# Reading a Nanobody Interface: PAV1-137 Bromodomain-Like Protein

The surface that the binder covers is mostly helical and largely greasy. Leucine, isoleucine, valine, methionine and phenylalanine side chains form its middle, while polar and charged groups, among them lysine and glutamate, sit between and around them. A good partner therefore has to bury oily side chains without wasting the polar contacts nearby.

The target is the PAV1-137 bromodomain-like domain-containing protein from Pyrococcus abyssi virus 1; the sequence shown may be one domain of it. The binder is a nanobody, a single antibody domain that reaches its target mainly through three loops, CDR1, CDR2 and CDR3, held on a framework. Structures and outcomes alike come from a computer model and are plausible but untested by experiment.

Target sequence: MKAVEVANNILFSVMMFNGAQTVIQKISWLRTAIAFLKGYMETTGATKKELEQVEKLKERVDEIATAVNWDVYAQYARGDFNLLSDDEYKEIQKALLVLEDIKEQIIVEMLRVGLAQGQMGTLKISDYLDSLIKERK

Starting binder sequence: QVQLVETGGGLVQAGGSLRLSCATSGFTSSISLSGWYRQAPGKERELVASILNKGGTMYADSVKGRFTISRDNAKNTISLEMNSLKPDDTAVYYCNIYDLGGRFTNNWGQGTQVTVSS

Predicted starting complex, target first:
């Protein structure tokens, strides 16, 4: 698969994540994006050290997937927030925030390995990473 | 404040065409993904098409060859040209801008109804 095709699939998966309305679908799209990124890195000769960040992202997704209580999730997905305890609601919201962070790191890693450089125009990766530091407040 | 306003929805017969437009304001990032999503009653919201600043496009399989997404940065508009419409294309269509320039924020429009009659 060509680099541009891999980048397009990762970005499409990110957009699918953004539109997904359930935790299960969001997890599925992150796994898809990570699989494209990891597959590209492995087939282009990435070292074990270079793969560490992607493996950490995979582990974080898997931790959320293991921790989600599907009965609570089903109530949240139906919009029955009145049936959730405060603790259940807080756990779902925390999971969603972690999934958003993982998505953002997938994008950073995609750019770090040089994917999507042509689609991003004249962006220098170092300038992009510096801008992320500034935006963290 | 980033604001997105969709226009161009309506009732159209199967086989017809429609062009949706999304007027954007207040968006300042130089790097973004733009997209059109749709949601039919009782269904999950789905991505229909996406476009990068430099015109890289992706489409859902169900609309490939029939829909064309475009972006006009001078006019601050994101457009979706829809041809060979089918009843299954009936949905509320939403435009979206996802900021890649460090904020990672989603910006959604209010939606416009597209109804395709047989």
């Amino acid at each position: 698969m060509k680099a541009v095709e891999v980048a397009n699939n990762i970005l499409f998966s990110v957009m699918m994540f953004n539109g997904a309305q359930t935790v299960i679908q969001k997890i599925s799209w992150l796994r898809t994006a990570i699989a494209f990124l990891k597959g590209y890195m492995e087939t282009t000769g990435a070292t074990k050290k270079e793969l560490e960040q992607v493996e950490k992202l995979k582990e974080r997704v898997d931790e959320i997937a293991t921790a989600v209580n599907w009965d609570v999730y089903a109530q949240y997905a139906r919009g029955d927030f009145n049936l959730l305890s405060d603790d259940e609601y807080k756990e779902i919201q925390k999971a969603l925030l972690v999934l958003e962070d993982i998505k953002e790191q997938i994008i950073v890693e995609m750019l770090r390995v040089g994917l999507a450089q042509g689609q991003m125009g004249t962006l220098k990766i170092s300038d992009y990473l510096d801008s992320l530091i500034k935006e963290r407040k | 404040q980033v604001q997105l306003v969709e226009t161009g929805g309506g009732l159209v017969q199967a086989g017809g065409s429609l062009r949706l437009s999304c007027a954007t304001s207040g968006f300042t990032s130089s790097i973004s993904l733009s997209g059109w999503y749709r949601q039919a009653p009782g269904k999950e919201r789905e991505l229909v098409a996406s476009i990068l600043n430099k015109g890289g496009t992706m489409y859902a399989d169900s609309v490939k060859g029939r829909f064309t997404i475009s972006r006009d940065n001078a006019k601050n508009t994101i457009s979706l040209e829809m041809n060979s419409l089918k009843p299954d294309d009936t949905a509320v269509y939403y435009c979206n801008i996802y900021d890649l320039g460090g904020r990672f924020t989603n910006n959604w429009g209010q939606g416009t109804q597209v109804t395709v009659s047989s």

Numbering simply counts along each chain, so it does not follow antibody numbering schemes. In the starting model, the binder's Ile31 and Leu33 (CDR1), Leu52 and Met58 (CDR2), and Tyr98, Leu100 and Phe104 (CDR3) supply much of the greasy contact. Framework residues Tyr37 and Leu47 add more against the target's Met15. Each variant below is compared with the parent, meaning the best design up to that point. The first parent is the starting binder.

## 1. S50W in CDR2

The binder's Ser50 is a small side chain that packs against the target's Met15. The substitution puts a large aromatic ring there. Please excuse the basic question, but what does S50W do to affinity for the target?

Prediction: It reduces it, by a large margin, and the parent stays as it is. The model no longer settles on a trustworthy placement for the complex, so there are no new contacts to read. A likely reason is size: tryptophan is far bulkier than serine, and this spot is already in contact with the target.

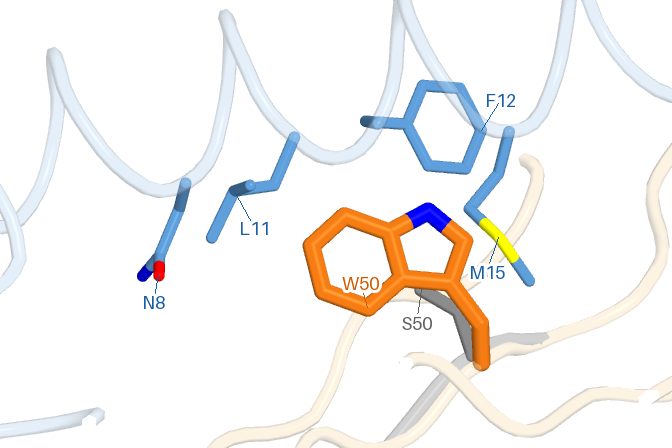
Close-up of S50W laid onto the earlier design's pose, with the old side chain gray, the new one orange, and the target's Asn8, Leu11, Phe12 and Met15 blue. In every panel, a dashed line is a polar contact in that particular model; the text follows the consensus of the predictions, so the two can differ.

## 2. L100I in CDR3

Leu100 of the binder packs on the target's Ile107, and its backbone hydrogen-bonds to the target's Tyr128. Isoleucine has the same number of atoms but branches closer to the backbone. Does L100I cost us anything in binding to the target?

Prediction: No, it is expected to gain binding, and the variant becomes the new parent. Ile100 keeps the packing on Ile107 and the backbone hydrogen bond to Tyr128, and now packs on Tyr128 as well. The extra greasy contact may account for the gain, though the change in shape is subtle.

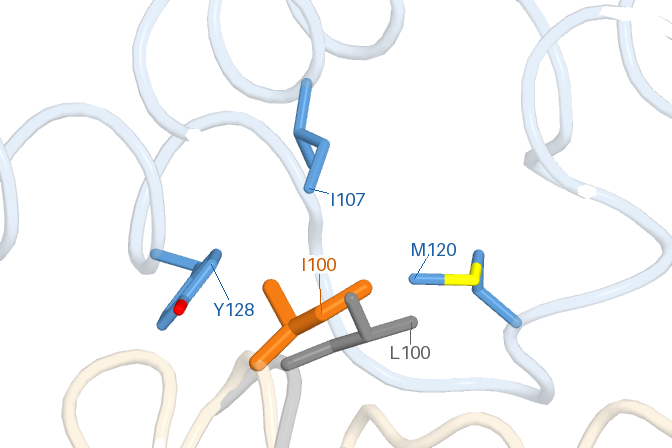
Close-up of L100I, with the target's Ile107, Met120 and Tyr128 drawn.

## 3. S34I in CDR1

Ser34 of the binder has only marginal contact with the target's Met15. The substitution swaps a small polar side chain for a larger, greasy one. Where does the S34I variant land relative to the running best?

Prediction: Well below it, so L100I remains the only change carried forward. The model cannot place this variant reliably on the target. Since Ser34 contributes little direct contact, the contacts do not explain so large a predicted loss; the added bulk may disturb the binder itself.

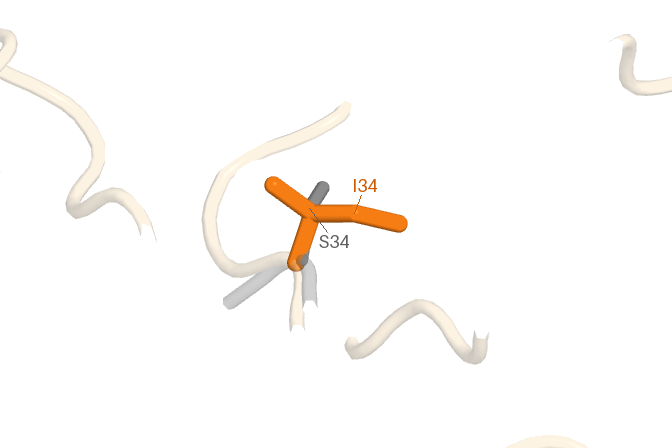
Close-up of S34I laid onto the earlier design's pose, with no target residue close enough to be drawn.

## 4. Y98I in CDR3

Tyr98 of the binder does two jobs in the parent: it packs on the target's Val14 and Ile107, and it hydrogen-bonds to the target's Lys103. Isoleucine is greasy too, but has neither ring nor hydroxyl. Would the Y98I variant bind the target better or worse than the running best?

Prediction: Much worse than the reference, which is kept. No dependable binding arrangement emerges. Isoleucine could still offer greasy contact, but it cannot make the side-chain hydrogen bond to Lys103, and it is smaller than tyrosine. Losing both features at once plausibly explains the drop.

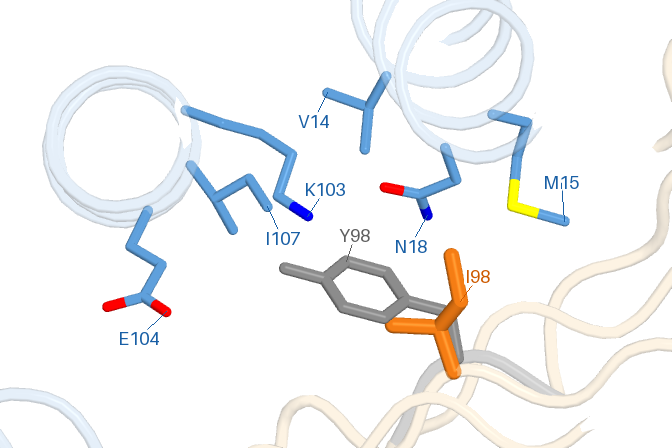
Close-up of Y98I laid onto the earlier design's pose, with the target's Val14, Met15, Asn18, Lys103, Glu104 and Ile107 drawn.

## 5. S50D in CDR2

Back at binder position 50, the parent's serine still packs on the target's Met15. This time the replacement is modest in size but carries a negative charge. Does S50D help or hurt?

Prediction: It hurts, and severely; the parent does not change. Once more the model loses confidence in how the two proteins fit together. A charge facing greasy Met15 is costly to bury, which is the probable problem here. Together with S50W, this suggests that the position prefers a side chain both small and uncharged.

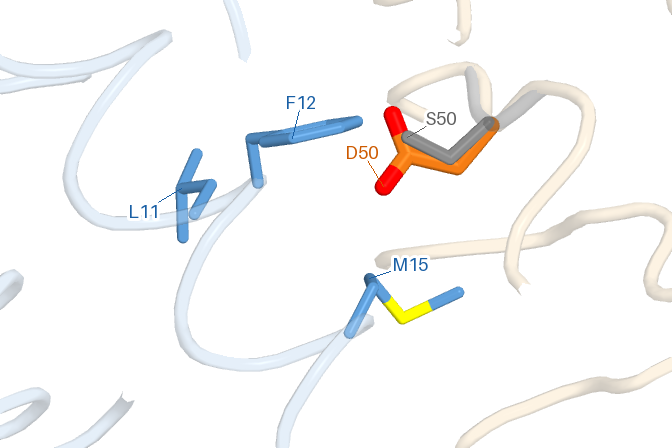
Close-up of S50D laid onto the earlier design's pose, with the target's Leu11, Phe12 and Met15 drawn.

## 6. L33D in CDR1

Leu33 of the binder packs on two greasy target residues, Leu11 and Met15. The substitution replaces it with negatively charged aspartate. Please excuse another basic question, but what does L33D do to affinity for the target?

Prediction: It lowers it sharply, and the variant is set aside. The complex has no reliable modelled pose. Aspartate cannot replace leucine's oily contact, and burying its charge against Leu11 and Met15 would probably carry a penalty.

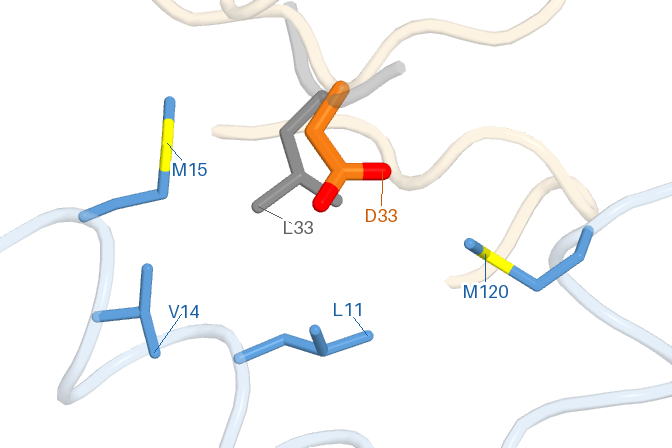
Close-up of L33D laid onto the earlier design's pose, with the target's Leu11, Val14, Met15 and Met120 drawn.

## 7. L33I in CDR1

The same leucine, packed on the target's Leu11 and Met15, is now replaced by isoleucine, which stays greasy and changes only the branching. Does L33I cost us anything in binding to the target?

Prediction: No cost; binding is expected to hold at about the same level. With no clear gain, the parent keeps Leu33. Ile33 packs on the same two target residues, while elsewhere the binder's Glu44 loses a hydrogen bond to the target's Gln25. Matching size and greasiness probably explain why this variant is tolerated when L33D is not.

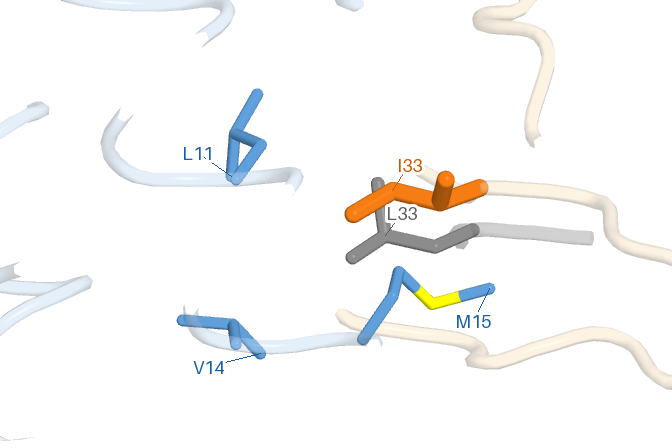
Close-up of L33I, with the target's Leu11, Val14 and Met15 drawn.

## 8. I31L in CDR1

Ile31 of the binder packs on the target's Met120, Leu123 and Tyr128. Leucine is equally greasy and the same size, but branches further from the backbone. Where does the I31L variant land relative to the running best?

Prediction: Above it, so the parent now carries L100I/I31L. Leu31 keeps Met120 but trades Leu123 and Tyr128 for Leu111 and Gln119. The binder's Asn106 also loses its packing on the target's Asn18. The contact list gets no longer, so it does not fully explain the gain; a better fit of leucine's shape is one possibility.

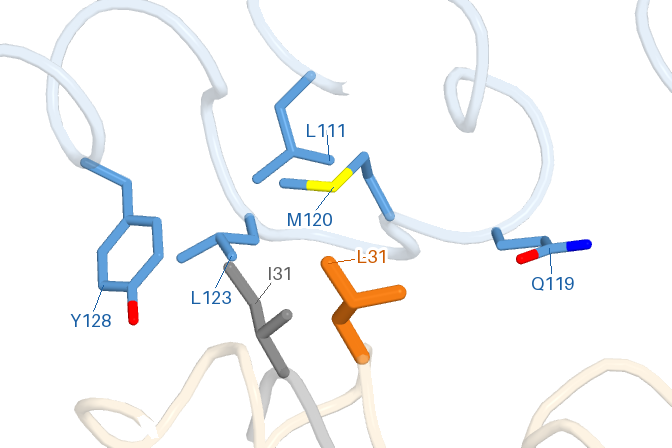
Close-up of I31L, with the target's Leu111, Gln119, Met120, Leu123 and Tyr128 drawn.

## 9. R103K in CDR3

Arg103 of the binder makes polar contacts: a backbone hydrogen bond to the target's Tyr128, a hydrogen bond to Ser131, and a salt bridge with Glu135. Lysine keeps the positive charge on a different head group. Would the R103K variant bind the target better or worse than the running best?

Prediction: Neither; it comes out about the same, and the parent keeps Arg103. Lys103 still packs on Glu135, but the listed hydrogen bonds and salt bridge are gone. Elsewhere the binder's Ile100 gains packing on Tyr128 and Asn106 on Asn18. Those gains may offset the losses, and the retained positive charge still suits a site beside Glu135.

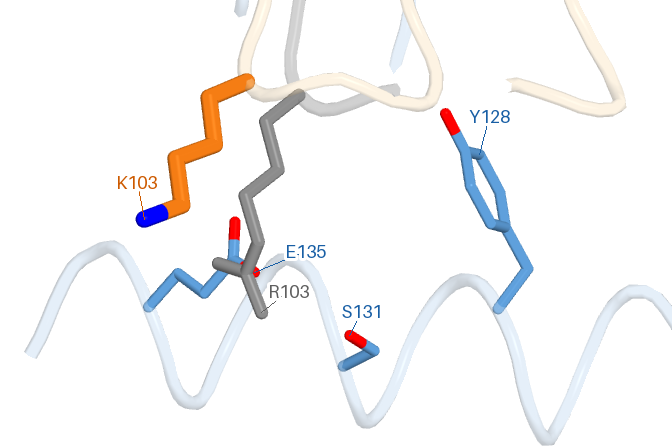
Close-up of R103K, with the target's Tyr128, Ser131 and Glu135 drawn.

## 10. M58V in CDR2

Met58 of the binder packs its long, flexible side chain on the target's Phe12. Valine is also greasy, but considerably shorter. Does M58V help or hurt?

Prediction: It hurts badly, and the parent is retained. The model gives no convincing pose for the pair. Greasiness alone seems not to be enough here; valine probably reaches too little of Phe12 to stand in for methionine.

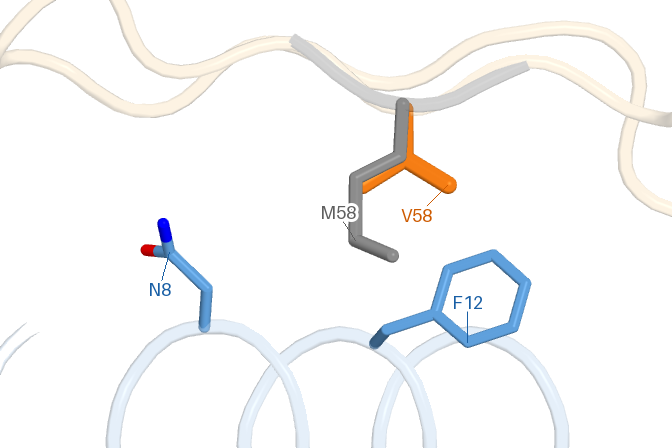
Close-up of M58V laid onto the earlier design's pose, with the target's Asn8 and Phe12 drawn.

## 11. S30Y in CDR1

The side chain of the binder's Ser30 hydrogen-bonds to the backbone of the target's Met120. Tyrosine also has a hydroxyl, but adds a large ring. Please excuse the simple question, but what does S30Y do to affinity for the target?

Prediction: It leaves it about where it was, and the parent moves on without the substitution. Tyr30 packs on Leu123 instead of making the hydrogen bond to Met120, and the backbone of the binder's Asn53 picks up one to Gln119. One kind of contact appears to replace another, with no clear net benefit.

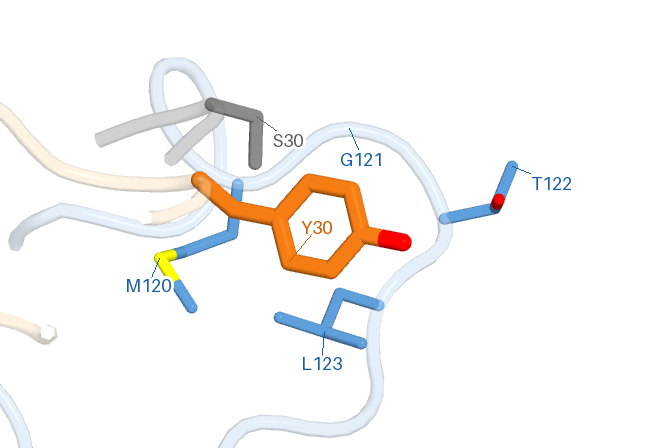
Close-up of S30Y, with the target's Met120, Gly121, Thr122 and Leu123 drawn.

## 12. N53L in CDR2

Asn53 of the binder has no steady contact with the target in the parent. The substitution exchanges its polar side chain for a greasy one of similar size. Does N53L cost us anything in binding to the target?

Prediction: No, binding is expected to improve, and the parent becomes L100I/I31L/N53L. Leu53 packs on Leu11, Ala116 and Gln119, and its backbone hydrogen-bonds to Asn8. Nearby, the binder's Leu52 gains packing on Phe12 and Lys54 on Val4. Glu44 swaps its hydrogen bond to Gln25 for one to the backbone of Gln21, while Arg45 loses its backbone hydrogen bond to Gln21. The likely gain is new greasy contact from a position that was idle.

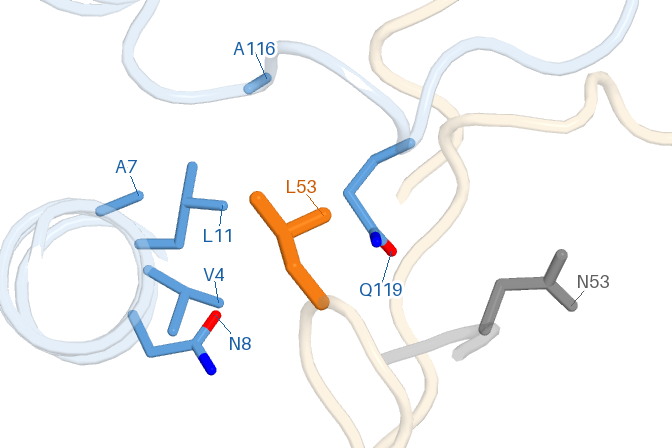
Close-up of N53L, with the old binder laid onto the new pose and the target's Val4, Ala7, Asn8, Leu11, Ala116 and Gln119 drawn.

## 13. L31V in CDR1

Position 31 returns, now with leucine in the parent, packing on the target's Leu111 and Met120. Valine is greasy but smaller. Where does the L31V variant land relative to the running best?

Prediction: Far below it, and Leu31 stays. The model finds no placement it can trust. Valine is smaller than both the leucine here and the original isoleucine, so it probably fills the site less well.

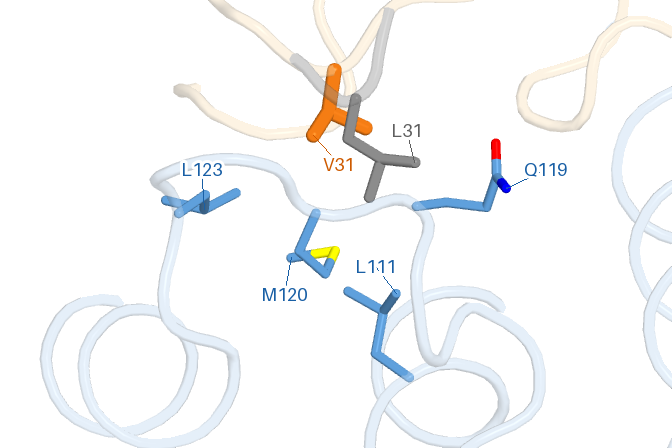
Close-up of L31V laid onto the earlier design's pose, with the target's Leu111, Gln119, Met120 and Leu123 drawn.

## 14. G35F in CDR1

Gly35 of the binder, which has no side chain beyond a hydrogen, only grazes the target's Met15. The substitution adds a full aromatic ring. Would the G35F variant bind the target better or worse than the running best?

Prediction: Much worse than the reference, which carries on unchanged. The modelled complex falls apart into uncertainty. Phenylalanine is greasy enough for Met15, so bulk is the more likely problem.

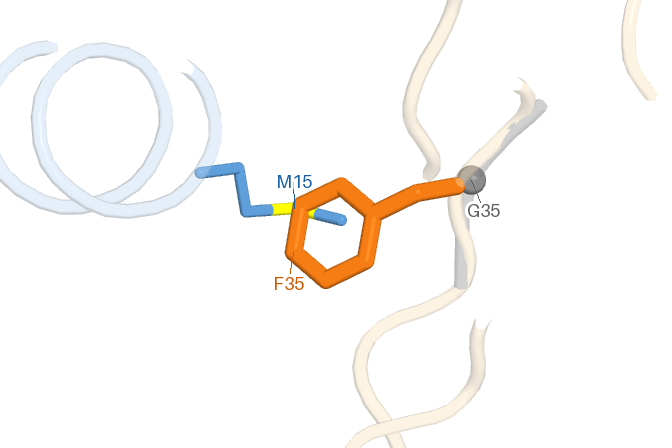
Close-up of G35F laid onto the earlier design's pose, with the target's Met15 drawn.

## 15. G35K in CDR1

The same glycine, with its slight contact to the target's Met15, now gives way to a long, positively charged side chain. Does G35K help or hurt?

Prediction: It hurts, again by a wide margin, and Gly35 is kept. No believable pose results. Lysine brings both length and charge, and this variant cannot separate them, but size is the feature it shares with the equally unfavorable G35F.

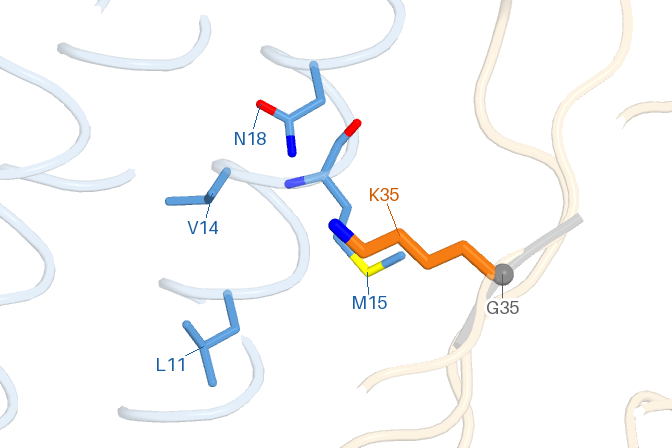
Close-up of G35K laid onto the earlier design's pose, with the target's Leu11, Val14, Met15 and Asn18 drawn.

## 16. G56R in CDR2

Gly56 of the binder has little more than passing contact with the target's Asn8. Arginine adds length and a positive charge. Please excuse the basic question, but what does G56R do to affinity for the target?

Prediction: It leaves it much as it was, so the parent is not replaced. Arg56 packs on Asn8, and the side chain of the binder's Ser30 gains a hydrogen bond to the backbone of Gly121. Met58, however, loses its packing on Asn8 and Asn9. The new contacts may simply balance the lost ones. Unlike position 35, this one accepts a large side chain.

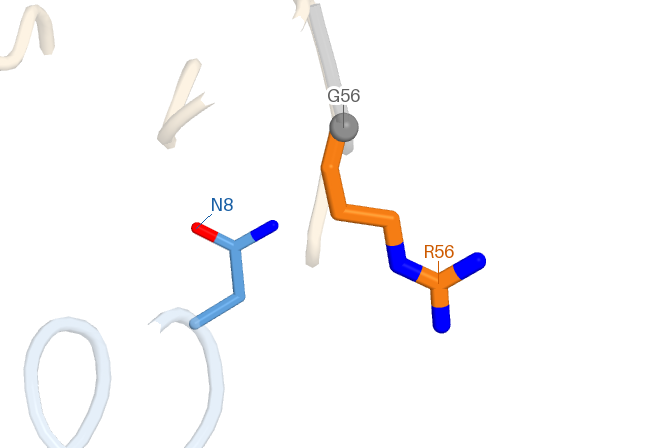
Close-up of G56R, with the target's Asn8 drawn.

## 17. M58Y in CDR2

Met58 of the binder packs on the target's Asn8, Asn9 and Phe12 in the current parent. Tyrosine is also large, but aromatic and carrying a hydroxyl. Does M58Y cost us anything in binding to the target?

Prediction: No cost; binding is expected to stay about level, and the parent keeps Met58. Tyr58 holds on to Phe12 but drops Asn8 and Asn9. Arg45 of the binder gains packing on Gly19, a side-chain hydrogen bond to that residue's backbone, and a backbone hydrogen bond to Gln21. Glu44 loses its hydrogen bond to Gln21's backbone, and Ser50 its packing on Met15. Enough size to keep contact with Phe12 may be why tyrosine is tolerated where valine is not.

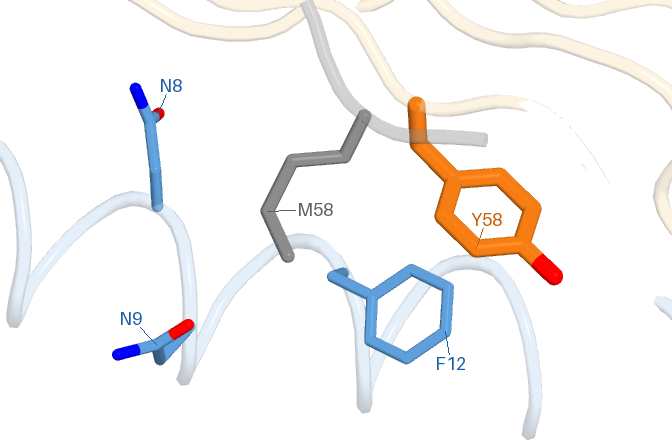
Close-up of M58Y, with the target's Asn8, Asn9 and Phe12 drawn.

## The design that comes out on top

The overall best is the parent carrying L100I/I31L/N53L. It is predicted to be far better than the starting binder, and its modelled interface is confident.

Final binder sequence: QVQLVETGGGLVQAGGSLRLSCATSGFTSSLSLSGWYRQAPGKERELVASILLKGGTMYADSVKGRFTISRDNAKNTISLEMNSLKPDDTAVYYCNIYDIGGRFTNNWGQGTQVTVSS

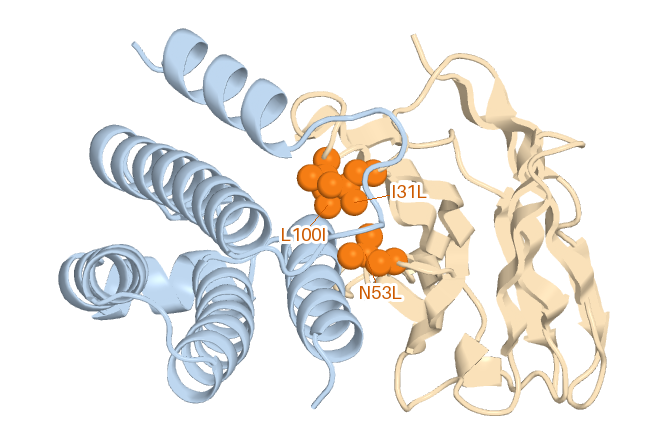
The whole final complex, with the target pale blue, the binder pale orange, and the side chains that differ from the start shown as orange spheres.

## What this target wants from a binder

The predictions favor a greasy core with well-matched shapes. At binder position 33, leucine or isoleucine serves against the target's Leu11 and Met15, while aspartate does not. Position 31 favors leucine over isoleucine, and valine fares badly. Position 100 favors isoleucine over leucine beside Ile107 and Tyr128. Position 53 rewards leucine in place of an idle asparagine. Position 58 needs a large side chain that reaches Phe12: methionine and tyrosine both serve, but valine does not.

Polar contacts matter where they work alongside that core. Tyr98, which combines packing with a hydrogen bond to Lys103, looks hard to replace, although isoleucine is the only alternative tried. Position 103 suits a positive charge near Glu135, as either arginine or lysine. Positions 30 and 56 tolerate larger side chains without clear benefit. Tyr37, Leu47 and Phe104 also contact the target in the final model, but no substitution tests them.

What to avoid is bulk or charge in tight places. Position 50 favors small, neutral serine over tryptophan or aspartate, and position 35 favors glycine over phenylalanine or lysine. Serine at position 34 is also best left alone on present evidence, though the contacts do not show why. The broader lesson is to add greasy contact where a side chain sits idle, and to change filled positions only with close attention to size and shape.